# Designing a minibinder against an archaeal N-acetyltransferase

Target, an N-acetyltransferase from Archaea: MNLNWVIGLAPKDLDPLWSQAVIDLFMTETKEKYLTSTLRSLPVEPWAANLFLVDGTGPENLQGLMWTSKLSPEIIRVVAFVIRSELQGNGWGSQCWGHFVTAAKQSGFSMVQLEVRSENTRAIEFYKRRGLEVITQIKGYYKSGLGLMMRGPI

Starting binder: MSEKEKAIKELEKIAKELQDFEDIYFRKNVILFINVEIKIIKGEATSKQIKTFKKSFKYFEKYQKEKAGKNTKYFNILVKQYDKYVKGLKSE

Predicted complex (target, then binder):
């Protein structure tokens, strides 16, 4: 296994096989079913912090991804940050975050924002260790339960 | 019922209607902005939170108009209440 974070495709650049691989990853890990058209229309521009965790070159080797979007001139928003559950706890998230922070700082962002399910204590702890704090609760954001908006410096 | 209370109820109604909206990104963003907008209307947001929200809202509004070229009733209600209760608020 030769797992690496690489600069990945923006949603609009996905071909059908890559689109399906991403849809399957999201369904498996977040239980959110994206239609191909909805996925490809996500407002994620091509840039250095579009990150795919891959073991090989084809879509069958996709093991995780991070996509981000500008929320304001100062704030970058994590739109998706997903790693296959069997790979979690091995430092892959920390490595991705390091790449993301470097690229975001170089692009002039000073803050990051994201949303997380309140029951996802592992992700919340991960983000708190990186300086994010809960800004507000978001009712109705997730079908499964209460959402949390988190924000912090980068 | 006050005008603010009517606005909050209208926003809560559209957030509930959006639960099965097919565009997950639109749904999530509109619901997110509804939640923060209600907090502001209630007077429960800090000046810093209002400032950040106004910047983010302007960016989302531009994106929605440019990308979609269309307005939905949900987006229109969100913008109407923003213009009425948030736009004129002073921020640092």
């Amino acid at each position: 296994m030769n797992l690496n974070w690489v600069i990945g495709l923006a949603p609009k650049d996905l071909d059908p096989l890559w689109s399906q691989a991403v849809i399957d990853l999201f369904m498996t890990e977040t239980k959110e079913k994206y239609l191909t058209s909805t996925l490809r229309s996500l407002p994620v521009e091509p840039w250095a912090a579009n990150l795919f965790l891959v073991d090989g070159t084809g879509p069958e080797n996709l093991q995780g991804l991070m996509w981000t979007s500008k929320l304001s001139p100062e704030i970058i928003r994590v739109v998706a940050f997903v790693i296959r559950s069997e790979l979690q706890g091995n430092g892959w998230g920390s490595q991705c975050w390091g790449h993301f922070v470097t690229a975001a700082k170089q692009s002039g962002f000073s803050m990051v924002q994201l949303e997380v399910r309140s029951e996802n204590t592992r992700a919340i702890e991960f983000y708190k260790r990186r300086g994010l704090e809960v800004i507000t609760q978001i009712k109705g954001y997730y079908k499964s339960g209460l959402g949390l908006m988190m924000r912090g410096p980068i | 019922m006050s005008e603010k209370e009517k606005a909050i109820k209208e926003l809560e109604k559209i957030a509930k209607e959006l639960q099965d909206f097919e565009d997950i990104y639109f749904r999530k963003n509109v619901i997110l902005f509804i939640n923060v907008e209600i907090k502001i209307i209630k007077g429960e947001a800090t000046s810093k939170q209002i400032k950040t929200f106004k910047k983010s809202f302007k960016y989302f509004e531009k994106y929605q108009k440019e990308k979609a070229g269309k307005n939905t009733k949900y987006f229109n209600i969100l913008v109407k209440q923003y213009d009425k209760y948030v736009k004129g608020l002073k921020s640092e």

All structures here were computed, and each reported effect rests on a prediction of the interface rather than a measurement.

## The binder's second and third helices

Our model estimated that the first candidate, carrying p.Gln49Asp, p.Ser56Asn and p.Lys67Trp, bound less well than the starting binder, which remained the reference. Asp49 only grazed the target. Asn56 still rested on target Leu71 and added a hydrogen bond to Ser72, while Trp67 gave up lysine's bond to target Ser41. No single substitution could be blamed.

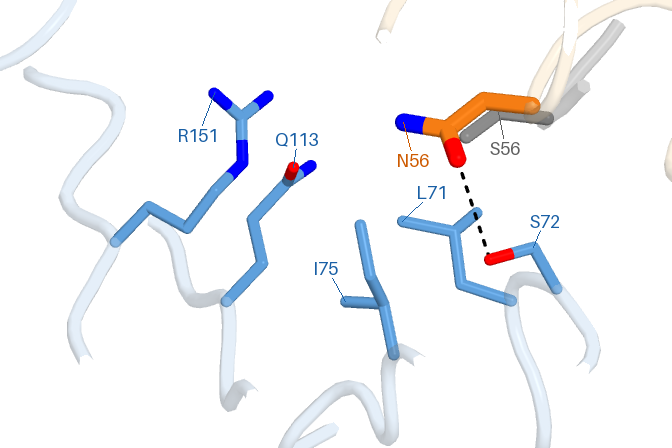
Binder p.Ser56Asn near target Leu71 and Ser72, with the old side chain gray, the new one orange and target residues blue. In every panel, a dashed line is a polar contact in that particular model; some don't hold up in repeat predictions, and the text doesn't count them.

In comparison to the reference, the candidate carrying p.Ile24Val, p.Lys28Asn and p.Tyr59Arg showed a large predicted loss of affinity. It could not be placed reliably on the target. The original residues had served separate patches: Ile24 met target Tyr34, Lys28 formed a salt bridge with target Glu32, and Tyr59 covered target Lys70, Leu71 and Ser72.

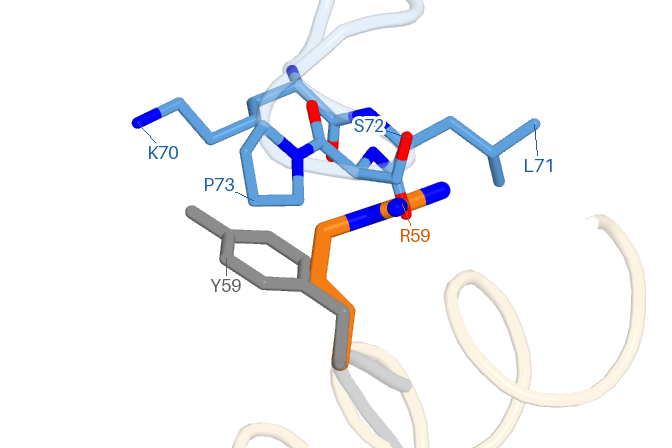
Binder p.Tyr59Arg beside target Lys70 to Pro73, with the variant laid onto the earlier design's pose.

The substitution p.Lys67Gln was predicted to leave binding about the same, and was not kept. The hydrogen bond to target Ser41 disappeared, so it seemed dispensable and an unlikely sole cause of the first candidate's decline.

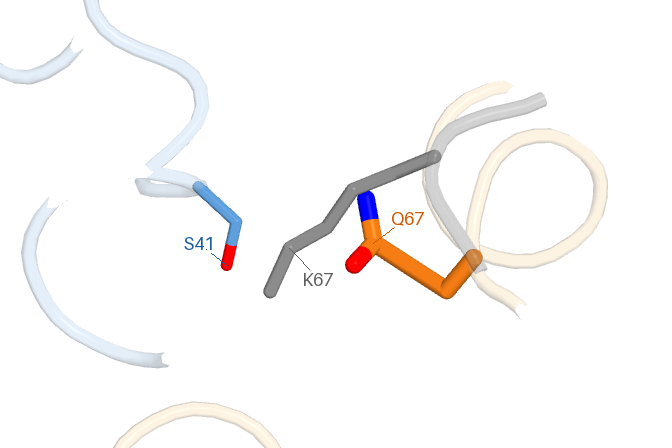
Binder p.Lys67Gln near target Ser41, with the old binder laid onto the new pose.

There was reason to expect that p.Ile24Ser, p.Asn35Asp and p.Tyr63Met together made binding much weaker. No trustworthy pose emerged. Serine removed the greasy surface facing target Tyr34, aspartate lacked the amide with which Asn35 had bonded to the backbone of target Lys139, and methionine lacked the ring that had met target Pro43. Any of these might have contributed.

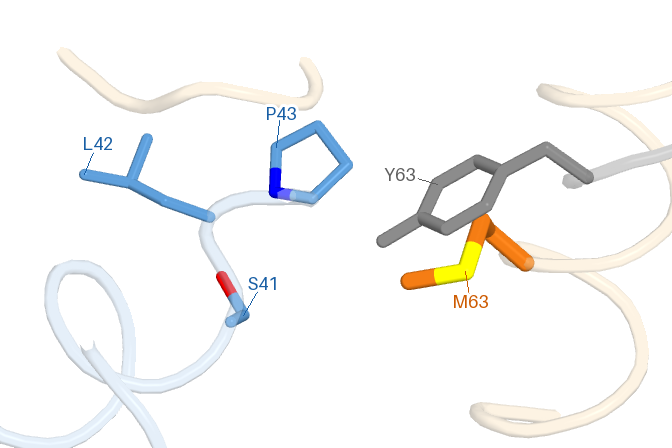
Binder p.Tyr63Met beside target Ser41, Leu42 and Pro43.

## Around target Met149 and the Gly140 loop

Our model estimated that p.Val36Leu boosted binding, and this candidate became the reference. In helix 2, valine had scarcely reached target Met149, whereas the longer leucine settled against it. This hydrophobic contact apparently outweighed the loss of packing between binder Ile31 and target Tyr141, and between binder Leu32 and target Glu115.

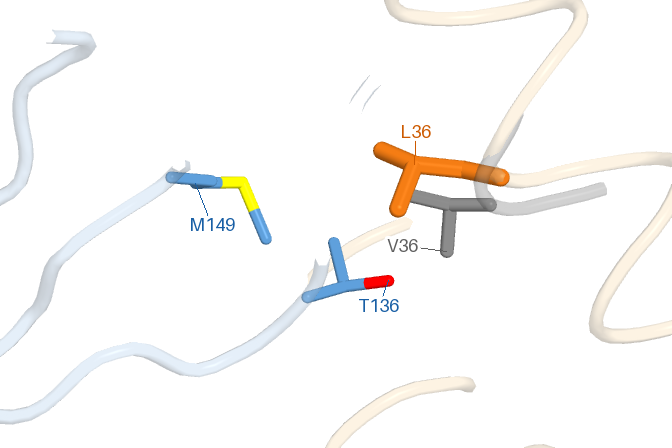
Binder p.Val36Leu near target Thr136 and Met149.

Compared with this reference, the candidate carrying p.Gln19Trp showed essentially no change in predicted affinity, and was set aside. Glutamine in helix 1 had only brushed target Gly140 and Lys143. Tryptophan lay against Lys143 with a backbone hydrogen bond, and binder Arg27 gained bonds to the same loop. Extra contacts thus did not guarantee a benefit.

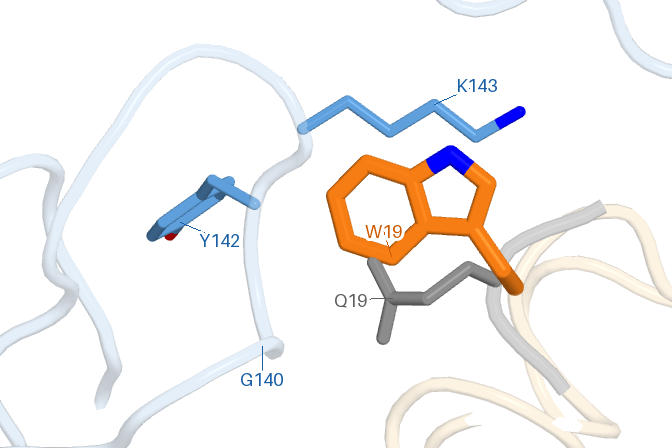
Binder p.Gln19Trp beside target Gly140, Tyr142 and Lys143.

The combination of p.Asp20Asn, p.Ile24Gln and p.Asn29Gln was predicted to give a poorer binder than the reference. Asn20 lost aspartate's faint contact with target Lys143, and Gln24 kept target Tyr34 but no longer met Glu32. Gln29 preserved the hydrogen bond to target Arg77. Lost charge or hydrophobic surface may have mattered, but the effects could not be separated.

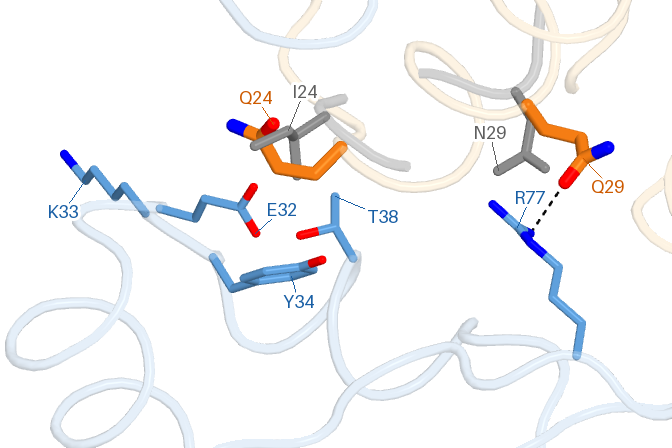
Binder p.Ile24Gln and p.Asn29Gln with target Glu32, Tyr34 and Arg77.

There was reason to expect that p.Leu32Trp made binding far weaker. The complex no longer had a dependable pose. Leucine in helix 2 had nestled against target Ile138 and Tyr141, and the much larger indole probably could not fit there.

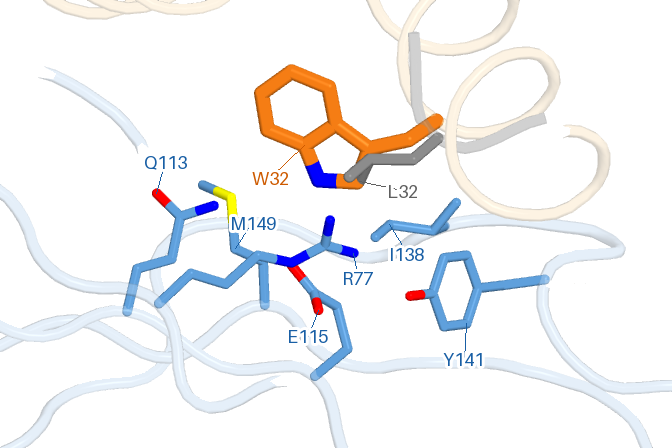
Binder p.Leu32Trp among target Glu115, Ile138, Tyr141 and Met149.

## The faces toward target Ile135, Tyr34 and Arg151

Our model estimated that p.Gln49Phe, p.Glu66Lys and p.Lys67Gln together boosted binding, and all three entered the new reference. Phe49 leaned on target Ile135, as glutamine had, but offered a more hydrophobic surface. Position 66 made no lasting contact before or after, and position 67 still only skimmed target Ser41. Elsewhere, binder Tyr25 gained a hydrogen bond to target Arg77 and packing on Val79. Phe49 was a plausible contributor, though it was never tested alone.

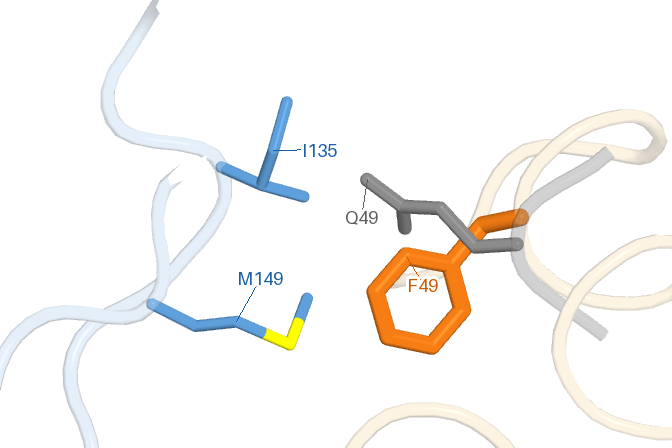
Binder p.Gln49Phe near target Ile135 and Met149.

Relative to that reference, the candidate carrying p.Ile24Val showed about the same predicted affinity, and isoleucine stayed. Valine let go of target Glu32 and Lys33 but held Tyr34, so a smaller hydrophobic residue seemed sufficient. This cast suspicion on the changes at 28 and 59 in the second candidate.

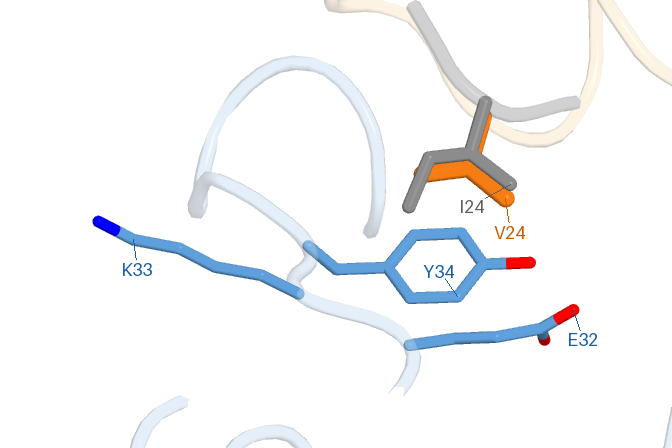
Binder p.Ile24Val beside target Glu32, Lys33 and Tyr34.

The substitution p.Thr52Tyr was predicted to leave the binder about as good as the reference, and was not adopted. Tyrosine in helix 3 kept threonine's contact with target Arg151 and also reached Ile75. Binder Tyr25, however, lost target Arg77 and Val79, perhaps cancelling any gain.

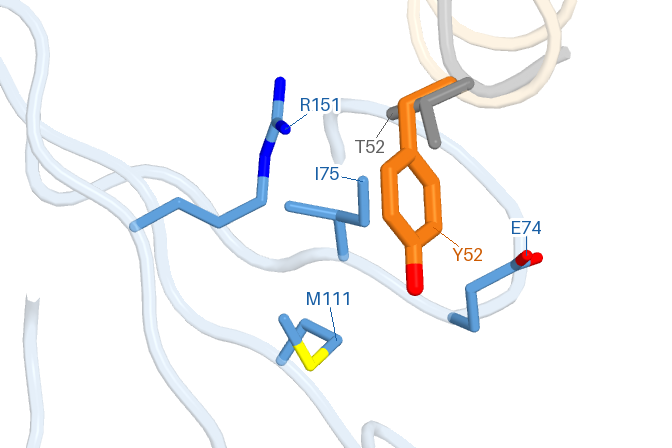
Binder p.Thr52Tyr near target Ile75 and Arg151.

## Helices 1 and 2 along target Ile138 to Lys143

There was reason to expect that p.Lys28Tyr, p.Leu32Val and p.Asn35Ser together made binding much weaker. Tyr28 replaced the salt bridge to target Glu32 with a hydrogen bond and lost Tyr142. The shorter Val32 no longer reached target Ile138, and Ser35 lacked the bond to the backbone of target Lys139. The damage may have been cumulative.

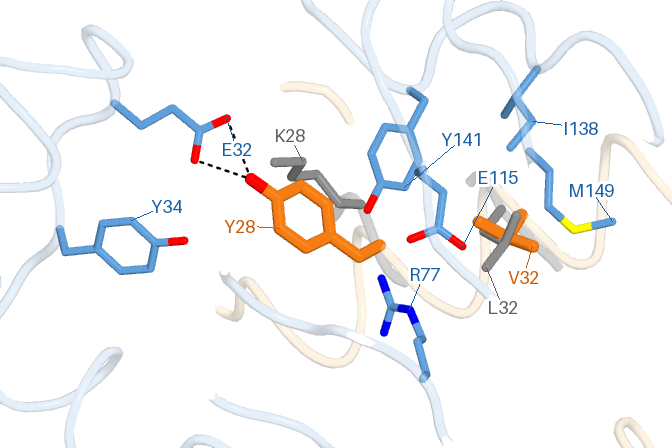
Binder p.Leu32Val and p.Lys28Tyr with target Glu32, Ile138 and Tyr141.

Our model estimated that p.Gln19Arg did not appreciably change binding, so the reference stood. Glutamine had bonded to the backbone of target Gly140 in this design, while arginine merely grazed Lys143. Like the tryptophan result, this suggested that position 19 contributed little.

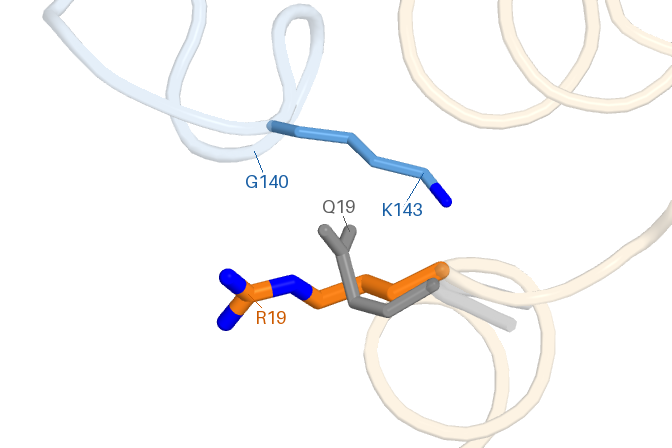
Binder p.Gln19Arg near target Gly140 and Lys143.

In comparison to the reference, the candidate carrying p.Ile31Tyr showed a predicted loss of affinity. Both side chains lay on target Gly140 and Tyr141, so the local contacts did not explain it. The bulkier ring may have nudged the binder: its Asp23 lost target Thr38 and its Ile24 lost target Glu32, although its Asp20 gained a salt bridge to target Lys143.

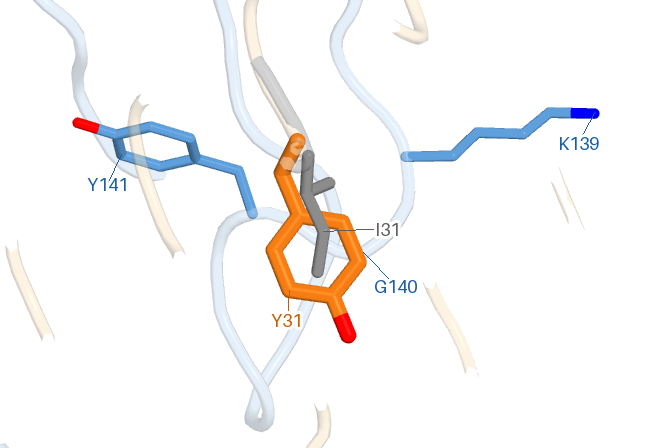
Binder p.Ile31Tyr against target Lys139, Gly140 and Tyr141.

## The aromatic residues of helix 3

The substitution p.Tyr59His was predicted to leave binding roughly unchanged, and was not carried forward. The smaller ring lost target Ser72 and Pro73 but kept Lys70 and Leu71, adding a hydrogen bond to the Lys70 backbone. That polar contact may have compensated for the reduced coverage.

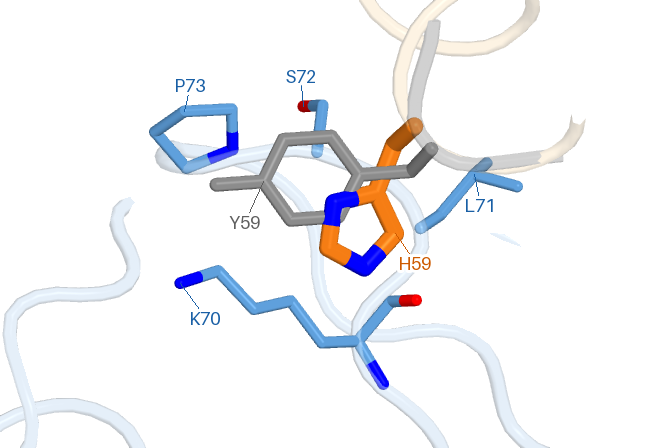
Binder p.Tyr59His beside target Lys70 to Pro73.

There was reason to expect that p.Tyr63Phe made binding neither stronger nor weaker, and tyrosine was retained. Removing the hydroxyl removed the hydrogen bond to the backbone of target Ser41, but the ring still sat on Pro43. The hydroxyl therefore appeared optional.

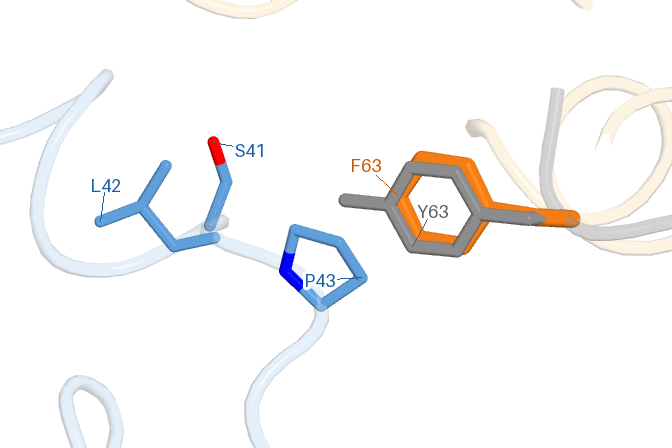
Binder p.Tyr63Phe beside target Ser41, Leu42 and Pro43.

Our model estimated that p.Lys28Gln, p.Ile31Val and p.Tyr59Trp together diminished binding. Val31 and Trp59 kept their predecessors' target partners, whereas Gln28 lost the salt bridge to target Glu32 and the packing on Tyr142. The missing lysine was the likeliest cause, though it was not isolated.

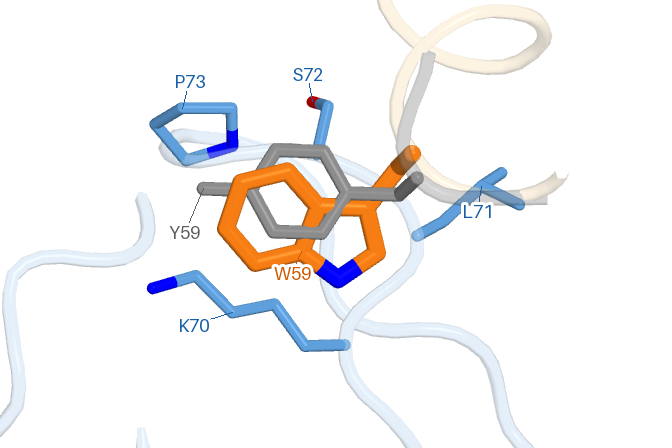
Binder p.Tyr59Trp beside target Lys70 to Pro73.

## The whole interface

The best design carried p.Val36Leu, p.Gln49Phe, p.Glu66Lys and p.Lys67Gln. It had a confidently modelled interface and was predicted to bind far better than the starting binder.

Final binder: MSEKEKAIKELEKIAKELQDFEDIYFRKNVILFINLEIKIIKGEATSKFIKTFKKSFKYFEKYQKKQAGKNTKYFNILVKQYDKYVKGLKSE

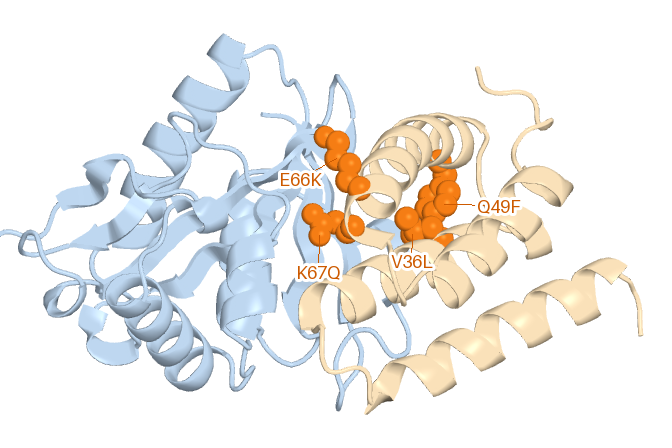
The final complex, with the target pale blue, the binder pale orange and side chains that differ from the start as orange spheres.

The predictions favored a helix 2 with medium-sized aliphatic side chains: Ile31 on target Gly140 and Tyr141, Leu32 against target Ile138 and Tyr141, and Leu36 reaching target Met149. Isoleucine or valine at 24 suited target Tyr34. They also favored keeping Lys28 opposite target Glu32 and Asn35 at the backbone of target Lys139. Every candidate that replaced either was predicted to bind less well, although each carried other substitutions too. Binder Tyr25 and Asn29 supplied hydrogen bonds to target Arg77.

On helix 3, the predictions accepted tyrosine or histidine at 59 beside target Lys70 and Leu71, and tyrosine or phenylalanine at 63 on target Pro43. They favored the combination that placed Phe49 against target Ile135. Binder positions 19, 52 and 67 tolerated the single changes tried, with no predicted gain. The choices to avoid were bulky aromatics at 31 and 32 and, less certainly, polar residues at 24 or loss of the positive charge at 28.